# Reshaping a minibinder against RsfS

The target is the ribosomal silencing factor RsfS from Cyanophyceae, and the binder is an 89-residue miniprotein. The structures and binding effects described here all come from computer models, and none is a measurement.

Target sequence: MSENLPSSPTLVSNNAAKEDESKIAAMLAAEAADDRKGGDILLLDVAEVSYLADYFVIVTGFSKAQVRAIAQSIQEKLETQLQRVPRQIEGQAEGTWVLLDYGDLIVHILMSQEREFYNLEAFWGHAETIKYPLAS

Starting binder sequence: RRRLRRLLNYQSGAENSAFVYLVQQEMENLENAEEEEEEDEEDEEFIRENARYLKKLIEREKERDDGEDEDFEEFLDDALELADEYLER

Co-folded model of the target and the binder:
Amino acid sequence: MSENLPSSPTLVSNNAAKEDESKIAAMLAAEAADDRKGGDILLLDVAEVSYLADYFVIVTGFSKAQVRAIAQSIQEKLETQLQRVPRQIEGQAEGTWVLLDYGDLIVHILMSQEREFYNLEAFWGHAETIKYPLAS
Amino acid sequence: RRRLRRLLNYQSGAENSAFVYLVQQEMENLENAEEEEEEDEEDEEFIRENARYLKKLIEREKERDDGEDEDFEEFLDDALELADEYLER
Repeated sequence: MSENLPSSPTLVSNNAAKEDESKIAAMLAAEAADDRKGGDILLLDVAEVSYLADYFVIVTGFSKAQVRAIAQSIQEKLETQLQRVPRQIEGQAEGTWVLLDYGDLIVHILMSQEREFYNLEAFWGHAETIKYPLAS
Repeated sequence: RRRLRRLLNYQSGAENSAFVYLVQQEMENLENAEEEEEEDEEDEEFIRENARYLKKLIEREKERDDGEDEDFEEFLDDALELADEYLER
């Protein structure tokens, strides 16, 4: 057995476009945040400027409860539609900044005061920025 | 080396766990990149750019820090000193 060589539909999906898969995950995370009325949803393509990930998704929540609901919505959508779960989750208990680390994607959900304070998007000023929903 | 190990072993409180995680992850990435034998000007600049961004993040947190948590103060100091070491390359 060639070390459990995958011949499944998953392997076929991976051949379609691996770079697109990370962007698809980021877009789905943004959609899930929007489903819960997340504010100022921003996607950053950081692959050429950051060691941390290929994409950041940054979302504002307007209460600790909404921050947690957005985080849960994202986890559910990415797991059900892409079979992806985060390798690490931070900040759920406090609810002021929840971080979901998927490896190639990091999602930041922050209350507005924390988002303004850290201003994470300014640190990656050379990154391509995509506002969600997409402009027409 | 001892400073890096101390930094990576720091146990965050609930309030700052996302910040601490992000700093720890970036520091691990920078250390791994530093250990590579294939270095050129673009690789070294990528390391410095990430260290520069990390330093700015740490400095923002220090501006807000009230000094009540001595272990967190040590984490911030360790992180800042390590970021500066990558910038000196």

The starting design sits on the target through its second and third helices. On helix 2, Ala18, Phe19, Tyr21 and Leu22 cover target strands carrying Trp97, Leu99 and Asp101. Further along, both helices gather around the target loop bearing Tyr51 and Leu52. The later part of helix 3, from Tyr53 to Arg64, faces the target's Glu114, Phe117, Tyr118, Phe123 and Trp124.

Each mutant is built on the incumbent, the best design so far, and compared with it.

## What does Ala33Thr + Leu57Trp + Arg60Val do?

The mutant ranks lower than the starting design. On helix 3, Trp57 trades leucine's contact with target Tyr118 for Trp97, Leu120 and Trp124, while keeping Phe123. Val60 still touches target Phe117 but cannot make arginine's hydrogen bond to its backbone. Thr33 adds a hydrogen bond to target Tyr51, though the binder's Ile47 loses that ring. The new contacts apparently do not repay the losses.

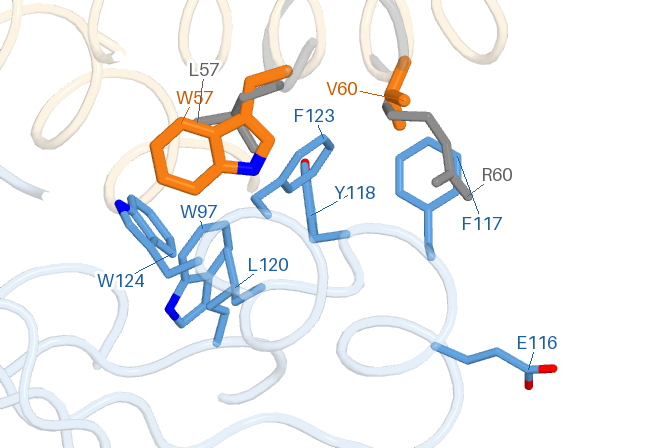
Leu57Trp and Arg60Val near target Trp97, Phe117, Tyr118 and Phe123, with old side chains gray, new ones orange and target residues blue. Each close-up shows one of several predicted models, with close polar atoms joined by dashes; only those that persist from model to model count as bonds in the text.

## How does Ala14Leu + Ile47Leu + Arg64Tyr fare?

Computed binding goes down. Arg64 forms a salt bridge with target Glu114, hydrogen-bonds to Tyr118 and lies against both Tyr118 and Phe117. Uncharged tyrosine retains only the Phe117 contact, a plausible source of the decline. Leu47 also only grazes target Tyr51, and Leu14, in a binder loop, finds no lasting partner.

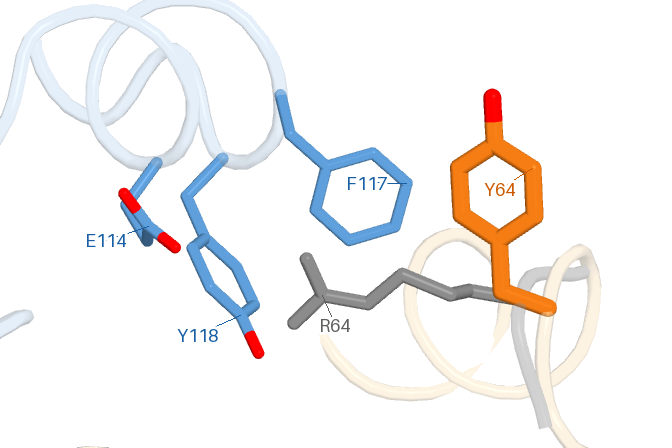
Arg64Tyr beside target Glu114, Phe117 and Tyr118.

## What follows from Ala18Glu + Ile47Val + Leu57Ile?

This is expected to be a much weaker binder. Ala18 fits against target Trp97 and Leu99. Glutamate gives up Leu99 and brings a negative charge beside target Glu90, where repulsion is likely. On helix 3, Ile57 has no stable hold on the target, and neighboring Lys56 loses target Phe123. Val47 keeps its contact with target Tyr51, so the other substitutions are the likelier causes.

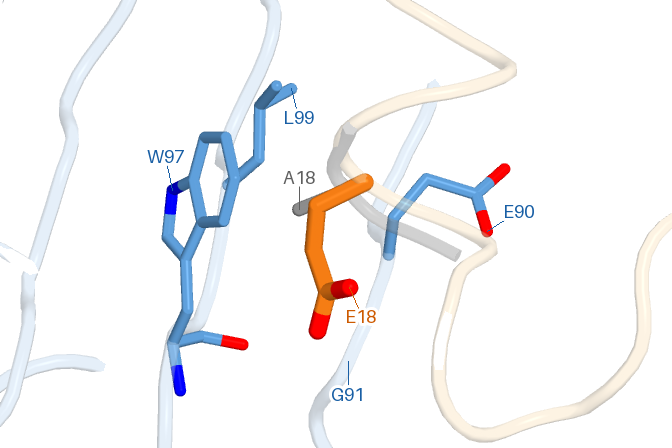
Ala18Glu among target Glu90, Gly91, Trp97 and Leu99.

## Where does Ala18Ile + Tyr53Phe + Arg60Phe rank?

It ranks below the incumbent, although each new side chain reaches more of the target. Ile18 adds target Glu90, Gly91 and Val98, Phe53 adds Leu52, and Phe60 adds Tyr118 and Phe123. However, the hydrogen bond from binder position 60 to the target's Phe117 backbone disappears, and the binder's Ser17 and Phe19 shed contacts. Extra bulk may be disturbing the fit of its neighbors.

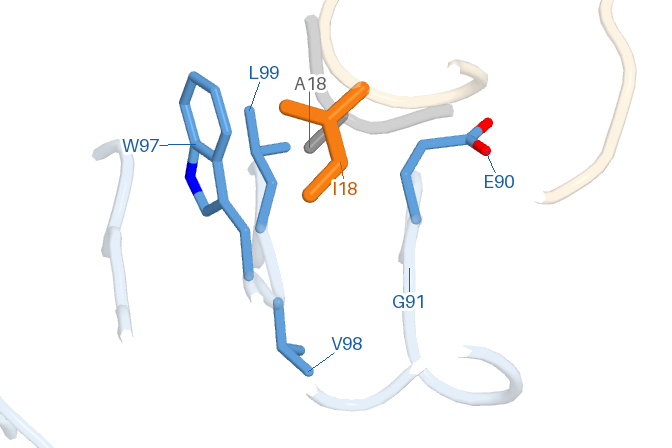
Ala18Ile with target Glu90, Gly91, Trp97, Val98 and Leu99.

## What is the effect of Leu30Met + Tyr53Asp?

The pair is expected to hurt binding. Met30 rests on target Tyr51 just as leucine does. Asp53, however, scarcely reaches target Phe123 and Trp124, which tyrosine covers, and a short, charged side chain is probably a poor partner for those rings. The binder's Leu22 also comes away from target Leu99 and His108.

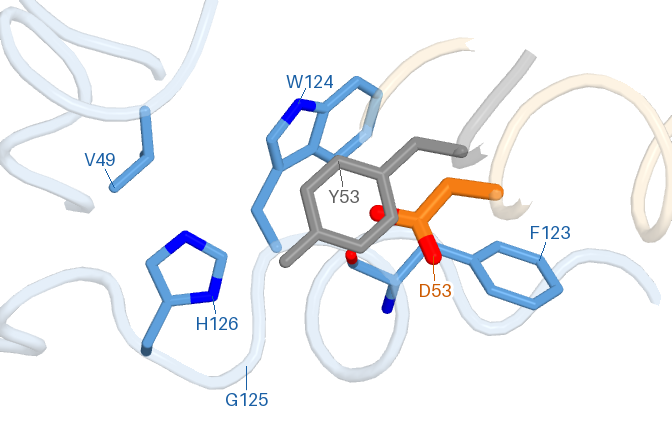
Tyr53Asp near target Phe123 and Trp124.

## What happens with Leu22Lys + Glu26Pro?

By the model, this mutant is far less likely to bind, and no reliable bound arrangement emerges. In the incumbent, Leu22 nestles among target Leu52, Trp97, Leu99 and His108, and Glu26 touches Leu52. Lysine would put a charge into that largely hydrophobic patch, while proline lacks the backbone NH needed to continue helix 2. Either could be responsible.

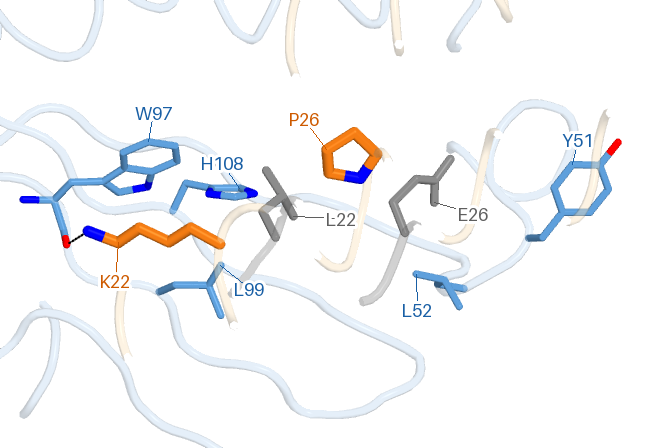
Leu22Lys and Glu26Pro with target Leu52, Trp97, Leu99 and His108.

## How does Phe19Lys + Ala33Tyr + Tyr53Glu compare?

Computed binding falls sharply. Lys19 still meets target Trp97, but replaces phenylalanine's packing on Tyr118 with a hydrogen bond. Glu53 keeps target Phe123 and loses Trp124, while Tyr33 stays on Tyr51. The binder's Ala18 and Leu22 both lose target Leu99, and Leu22 loses Leu52 too. Exchanging aromatic rings for charges probably undermines this hydrophobic interface.

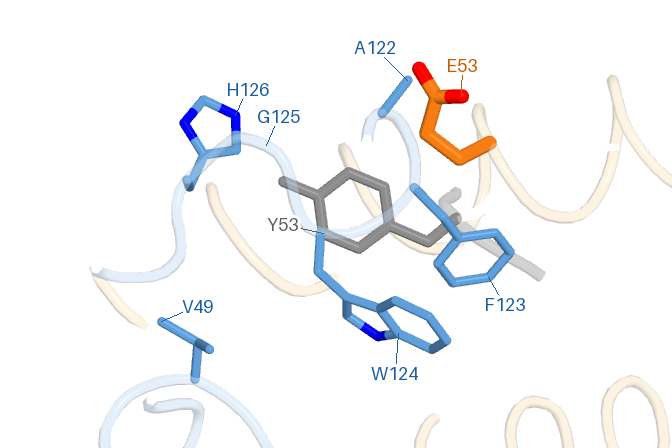
Tyr53Glu beside target Phe123 and Trp124.

## What comes of Tyr53Met + Leu57Ser?

The result is expected to be a weaker binder. Methionine preserves tyrosine's contacts with target Phe123 and Trp124. One helical turn away, Ser57 loses target Tyr118 and only brushes Phe123. That points to the small, polar serine, which cannot fill leucine's space, although its effect is not tested alone.

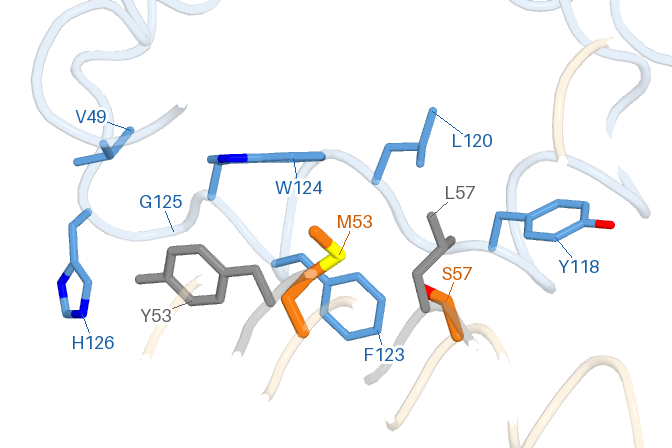
Tyr53Met and Leu57Ser facing target Tyr118, Phe123 and Trp124.

## What does Glu15Lys + Ala18Ile change?

This mutant ranks lower. Position 15 lies in a binder loop and hardly meets target Glu94 with either charge. Ile18 again spreads onto target Glu90, Gly91 and Val98. As in the earlier Ile18 mutant, the binder's Ser17 loses its hydrogen bond to the target's Gly91 backbone, and Phe19 leaves target Tyr118. The repetition suggests that isoleucine crowds a spot better suited to alanine.

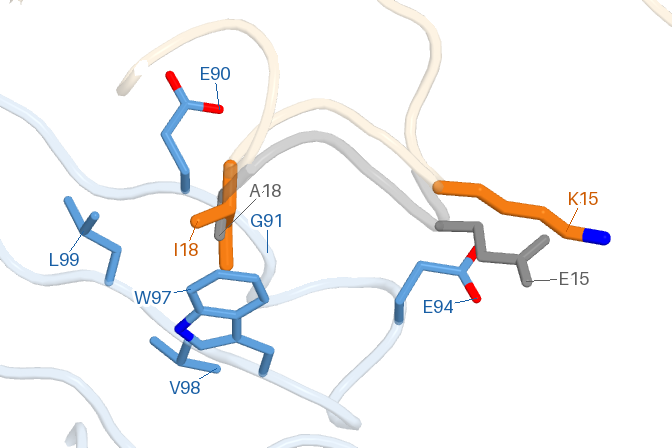
Ala18Ile and Glu15Lys near target Glu90, Gly91, Glu94, Trp97 and Leu99.

## How does the model judge Tyr21Lys + Gln25Arg + Tyr53Met?

It finds the mutant less likely to bind. On helix 2, Tyr21 lies across target Gln88, Glu90 and Leu99 and hydrogen-bonds to Asp101, while Gln25 is nearly out of reach. Lys21 and Arg25 both form salt bridges with target Asp101, and the binder gains some contacts further along this helix. Yet its Ala18 and Leu22 lose target Leu99, Leu22 loses Leu52, and Met53 holds only Phe123. Exposed salt bridges may be poor compensation for hydrophobic packing.

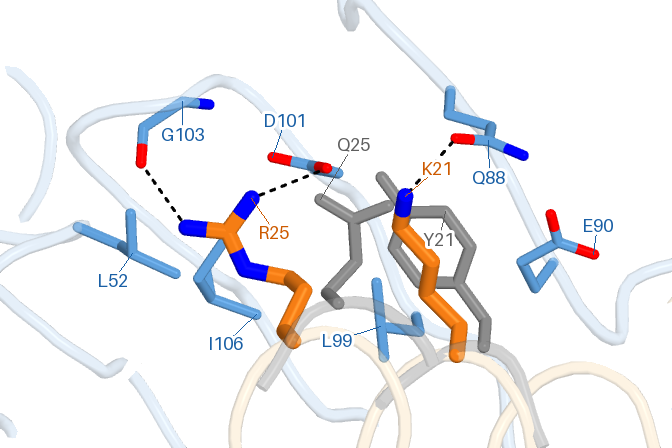
Tyr21Lys and Gln25Arg around target Gln88, Glu90, Leu99 and Asp101.

## What does Phe46Met + Asn50Glu + Arg64Gly bring?

Predicted binding drops. Met46 keeps phenylalanine's contacts along the target loop from Glu48 to Tyr51. Asn50 hydrogen-bonds to that loop's backbone at Val49 and Tyr51, whereas glutamate, lacking the amide donor, only skims it. Gly64 gives up the salt bridge to target Glu114 and the hydrogen bond to Tyr118, and may loosen helix 3. The mutant thus loses polar anchors at separate sites, and either could matter.

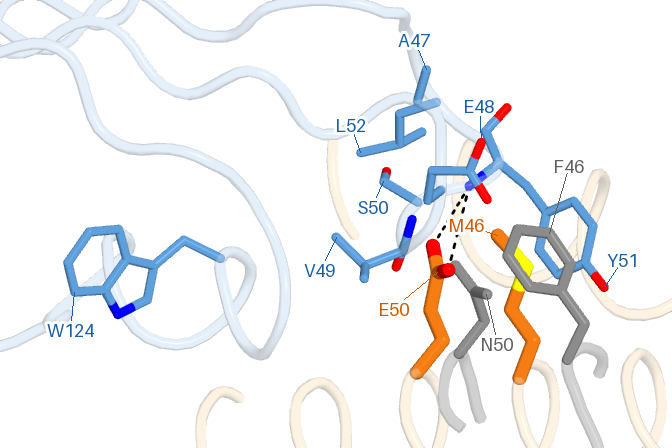
Phe46Met and Asn50Glu along target Glu48, Val49, Ser50 and Tyr51.

## How does Asn29Phe + Glu61Phe perform?

These substitutions are expected to hurt. Phe29 touches target Tyr51 and Leu52 in place of asparagine's hydrogen bond to the Tyr51 backbone. Phe61 reaches target Trp97 and Tyr118 but sacrifices glutamate's hydrogen bond to Tyr118. The binder's Phe19 loses target Tyr118 and its Leu22 loses Leu99, so the added rings may be displacing existing packing.

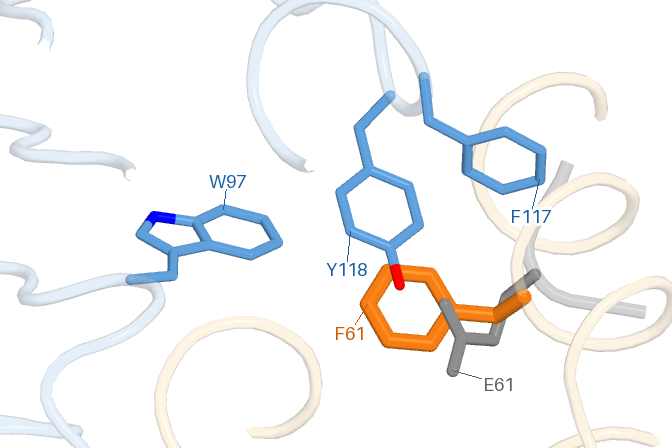
Glu61Phe with target Trp97, Phe117 and Tyr118.

## What is the outcome of Glu26Leu + Tyr53Ile?

The mutant ranks higher and becomes the incumbent, so both substitutions carry forward. Leu26 meets target Leu52, as glutamate did, but offers it a nonpolar partner, which plausibly helps. Ile53 keeps target Trp124 and lets go of Phe123. Along helix 3, Arg60 gains packing and a backbone hydrogen bond with target Tyr118, while Leu57 loses that residue. The helix may be settling differently, but neither substitution can be credited alone.

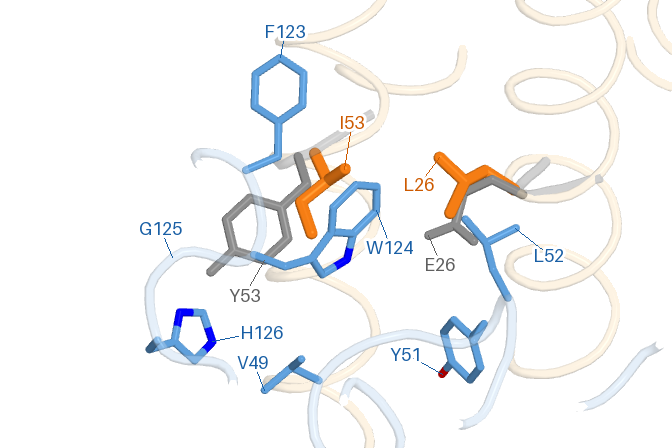
Tyr53Ile and Glu26Leu with target Leu52, Phe123 and Trp124.

## What does Leu22Gln + Glu61Asp do?

Computed binding goes down relative to the new incumbent. Gln22 retains target Leu52 but loses Trp97, Leu99 and His108. Asp61, though shorter than glutamate, still hydrogen-bonds to target Tyr118. The polar glutamine is therefore the likelier cause, consistent with the earlier mutant that put lysine in the same hydrophobic patch.

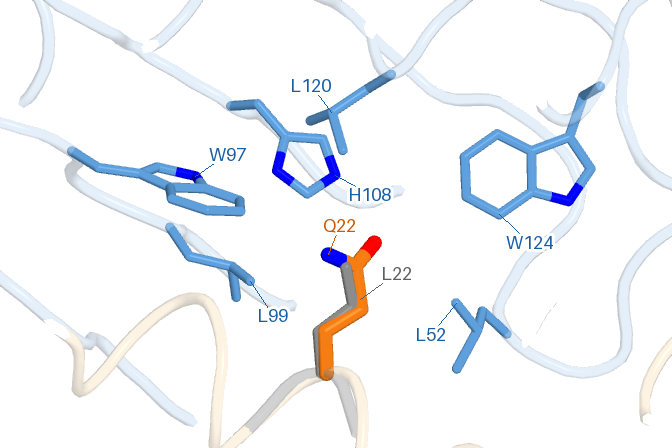
Leu22Gln among target Leu52, Trp97, Leu99 and His108.

## Where does Ser17Ala + Asn29Ala + Arg60Lys land?

This is expected to be a stronger binder, and it takes over as incumbent with all its substitutions. Ala17 gives up serine's hydrogen bonds to target Glu90 and Gly91, and Ala29 stays against Tyr51. Lys60 keeps the hydrogen bond to the target's Phe117 backbone and packs against Phe117 and Tyr118, but drops the Tyr118 backbone bond and the Phe123 contact. The contacts do not explain the gain. One possibility is that the alanines, which favor helices, steady helix 2.

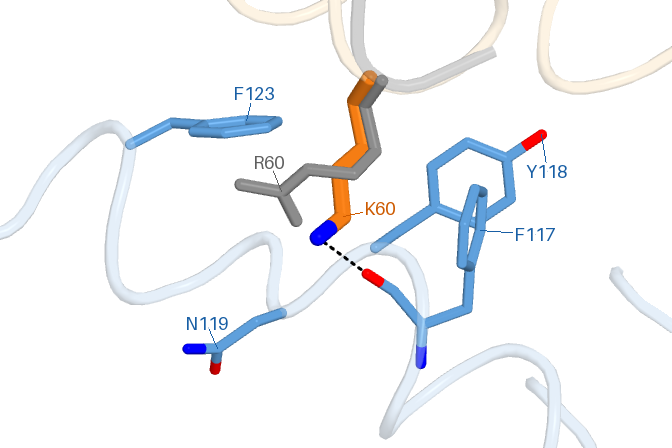
Arg60Lys beside target Phe117, Tyr118 and Phe123.

## What results from Glu15Lys + Asn50Ala + Arg64Phe?

The mutant is less likely to bind, by the model. Lys15 remains marginal near target Glu94, and Ala50 touches Tyr51 without asparagine's backbone hydrogen bond. Phe64 keeps only target Phe117, losing Glu114 and Tyr118 just as tyrosine did. The binder's Ile53 gains target Phe123, but its Leu22 and Leu30 lose packing. The missing polar bonds at binder positions 50 and 64 probably contribute.

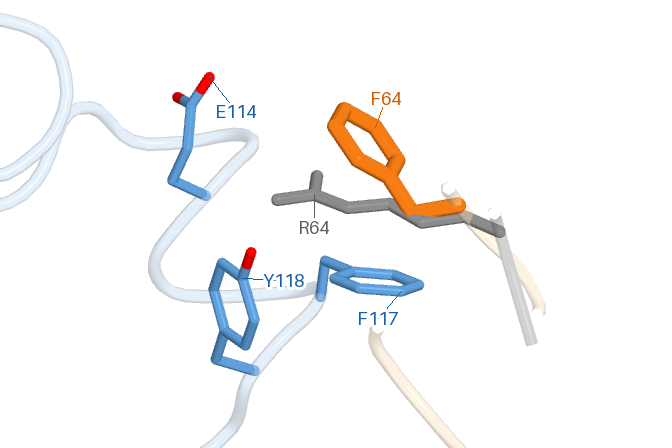
Arg64Phe near target Glu114, Phe117 and Tyr118.

## What does this target want from a binder?

The best design carries Ser17Ala + Glu26Leu + Asn29Ala + Tyr53Ile + Arg60Lys. It ranks far higher than the start, and its interface is modelled with confidence.

Final binder sequence: RRRLRRLLNYQSGAENAAFVYLVQQLMEALENAEEEEEEDEEDEEFIRENARILKKLIEKEKERDDGEDEDFEEFLDDALELADEYLER

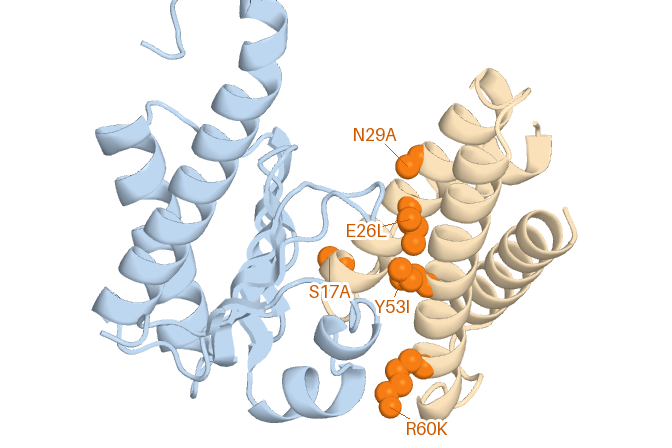
The whole final complex, with the target pale blue, the binder pale orange and side chains that differ from the start as orange spheres.

Because substitutions always come in groups, preferences at single positions are inferences. On helix 2, the predictions favor a small Ala18, aromatic Phe19 and Tyr21, and a hydrophobic Leu22 over the target's Trp97 and Leu99 patch. They also favor nonpolar Leu26 against target Leu52, with Ala29, Leu30, Ala33, Phe46 and Ile47 surrounding target Tyr51.

On helix 3, they favor medium-sized hydrophobic side chains, Ile53 and Leu57, against target Trp124 and Phe123. Polar groups are favored where they have specific partners on the target: Asn50 for the Tyr51 backbone, Lys60 for the Phe117 backbone, Glu61 for Tyr118, and Arg64 for Glu114 and Tyr118.

The predictions argue against charges at binder positions 18, 19, 22 and 53, proline within helix 2, and large rings in place of those polar anchors. Touching more of the target does not by itself improve predicted binding, especially when the packing around binder Leu22 is lost.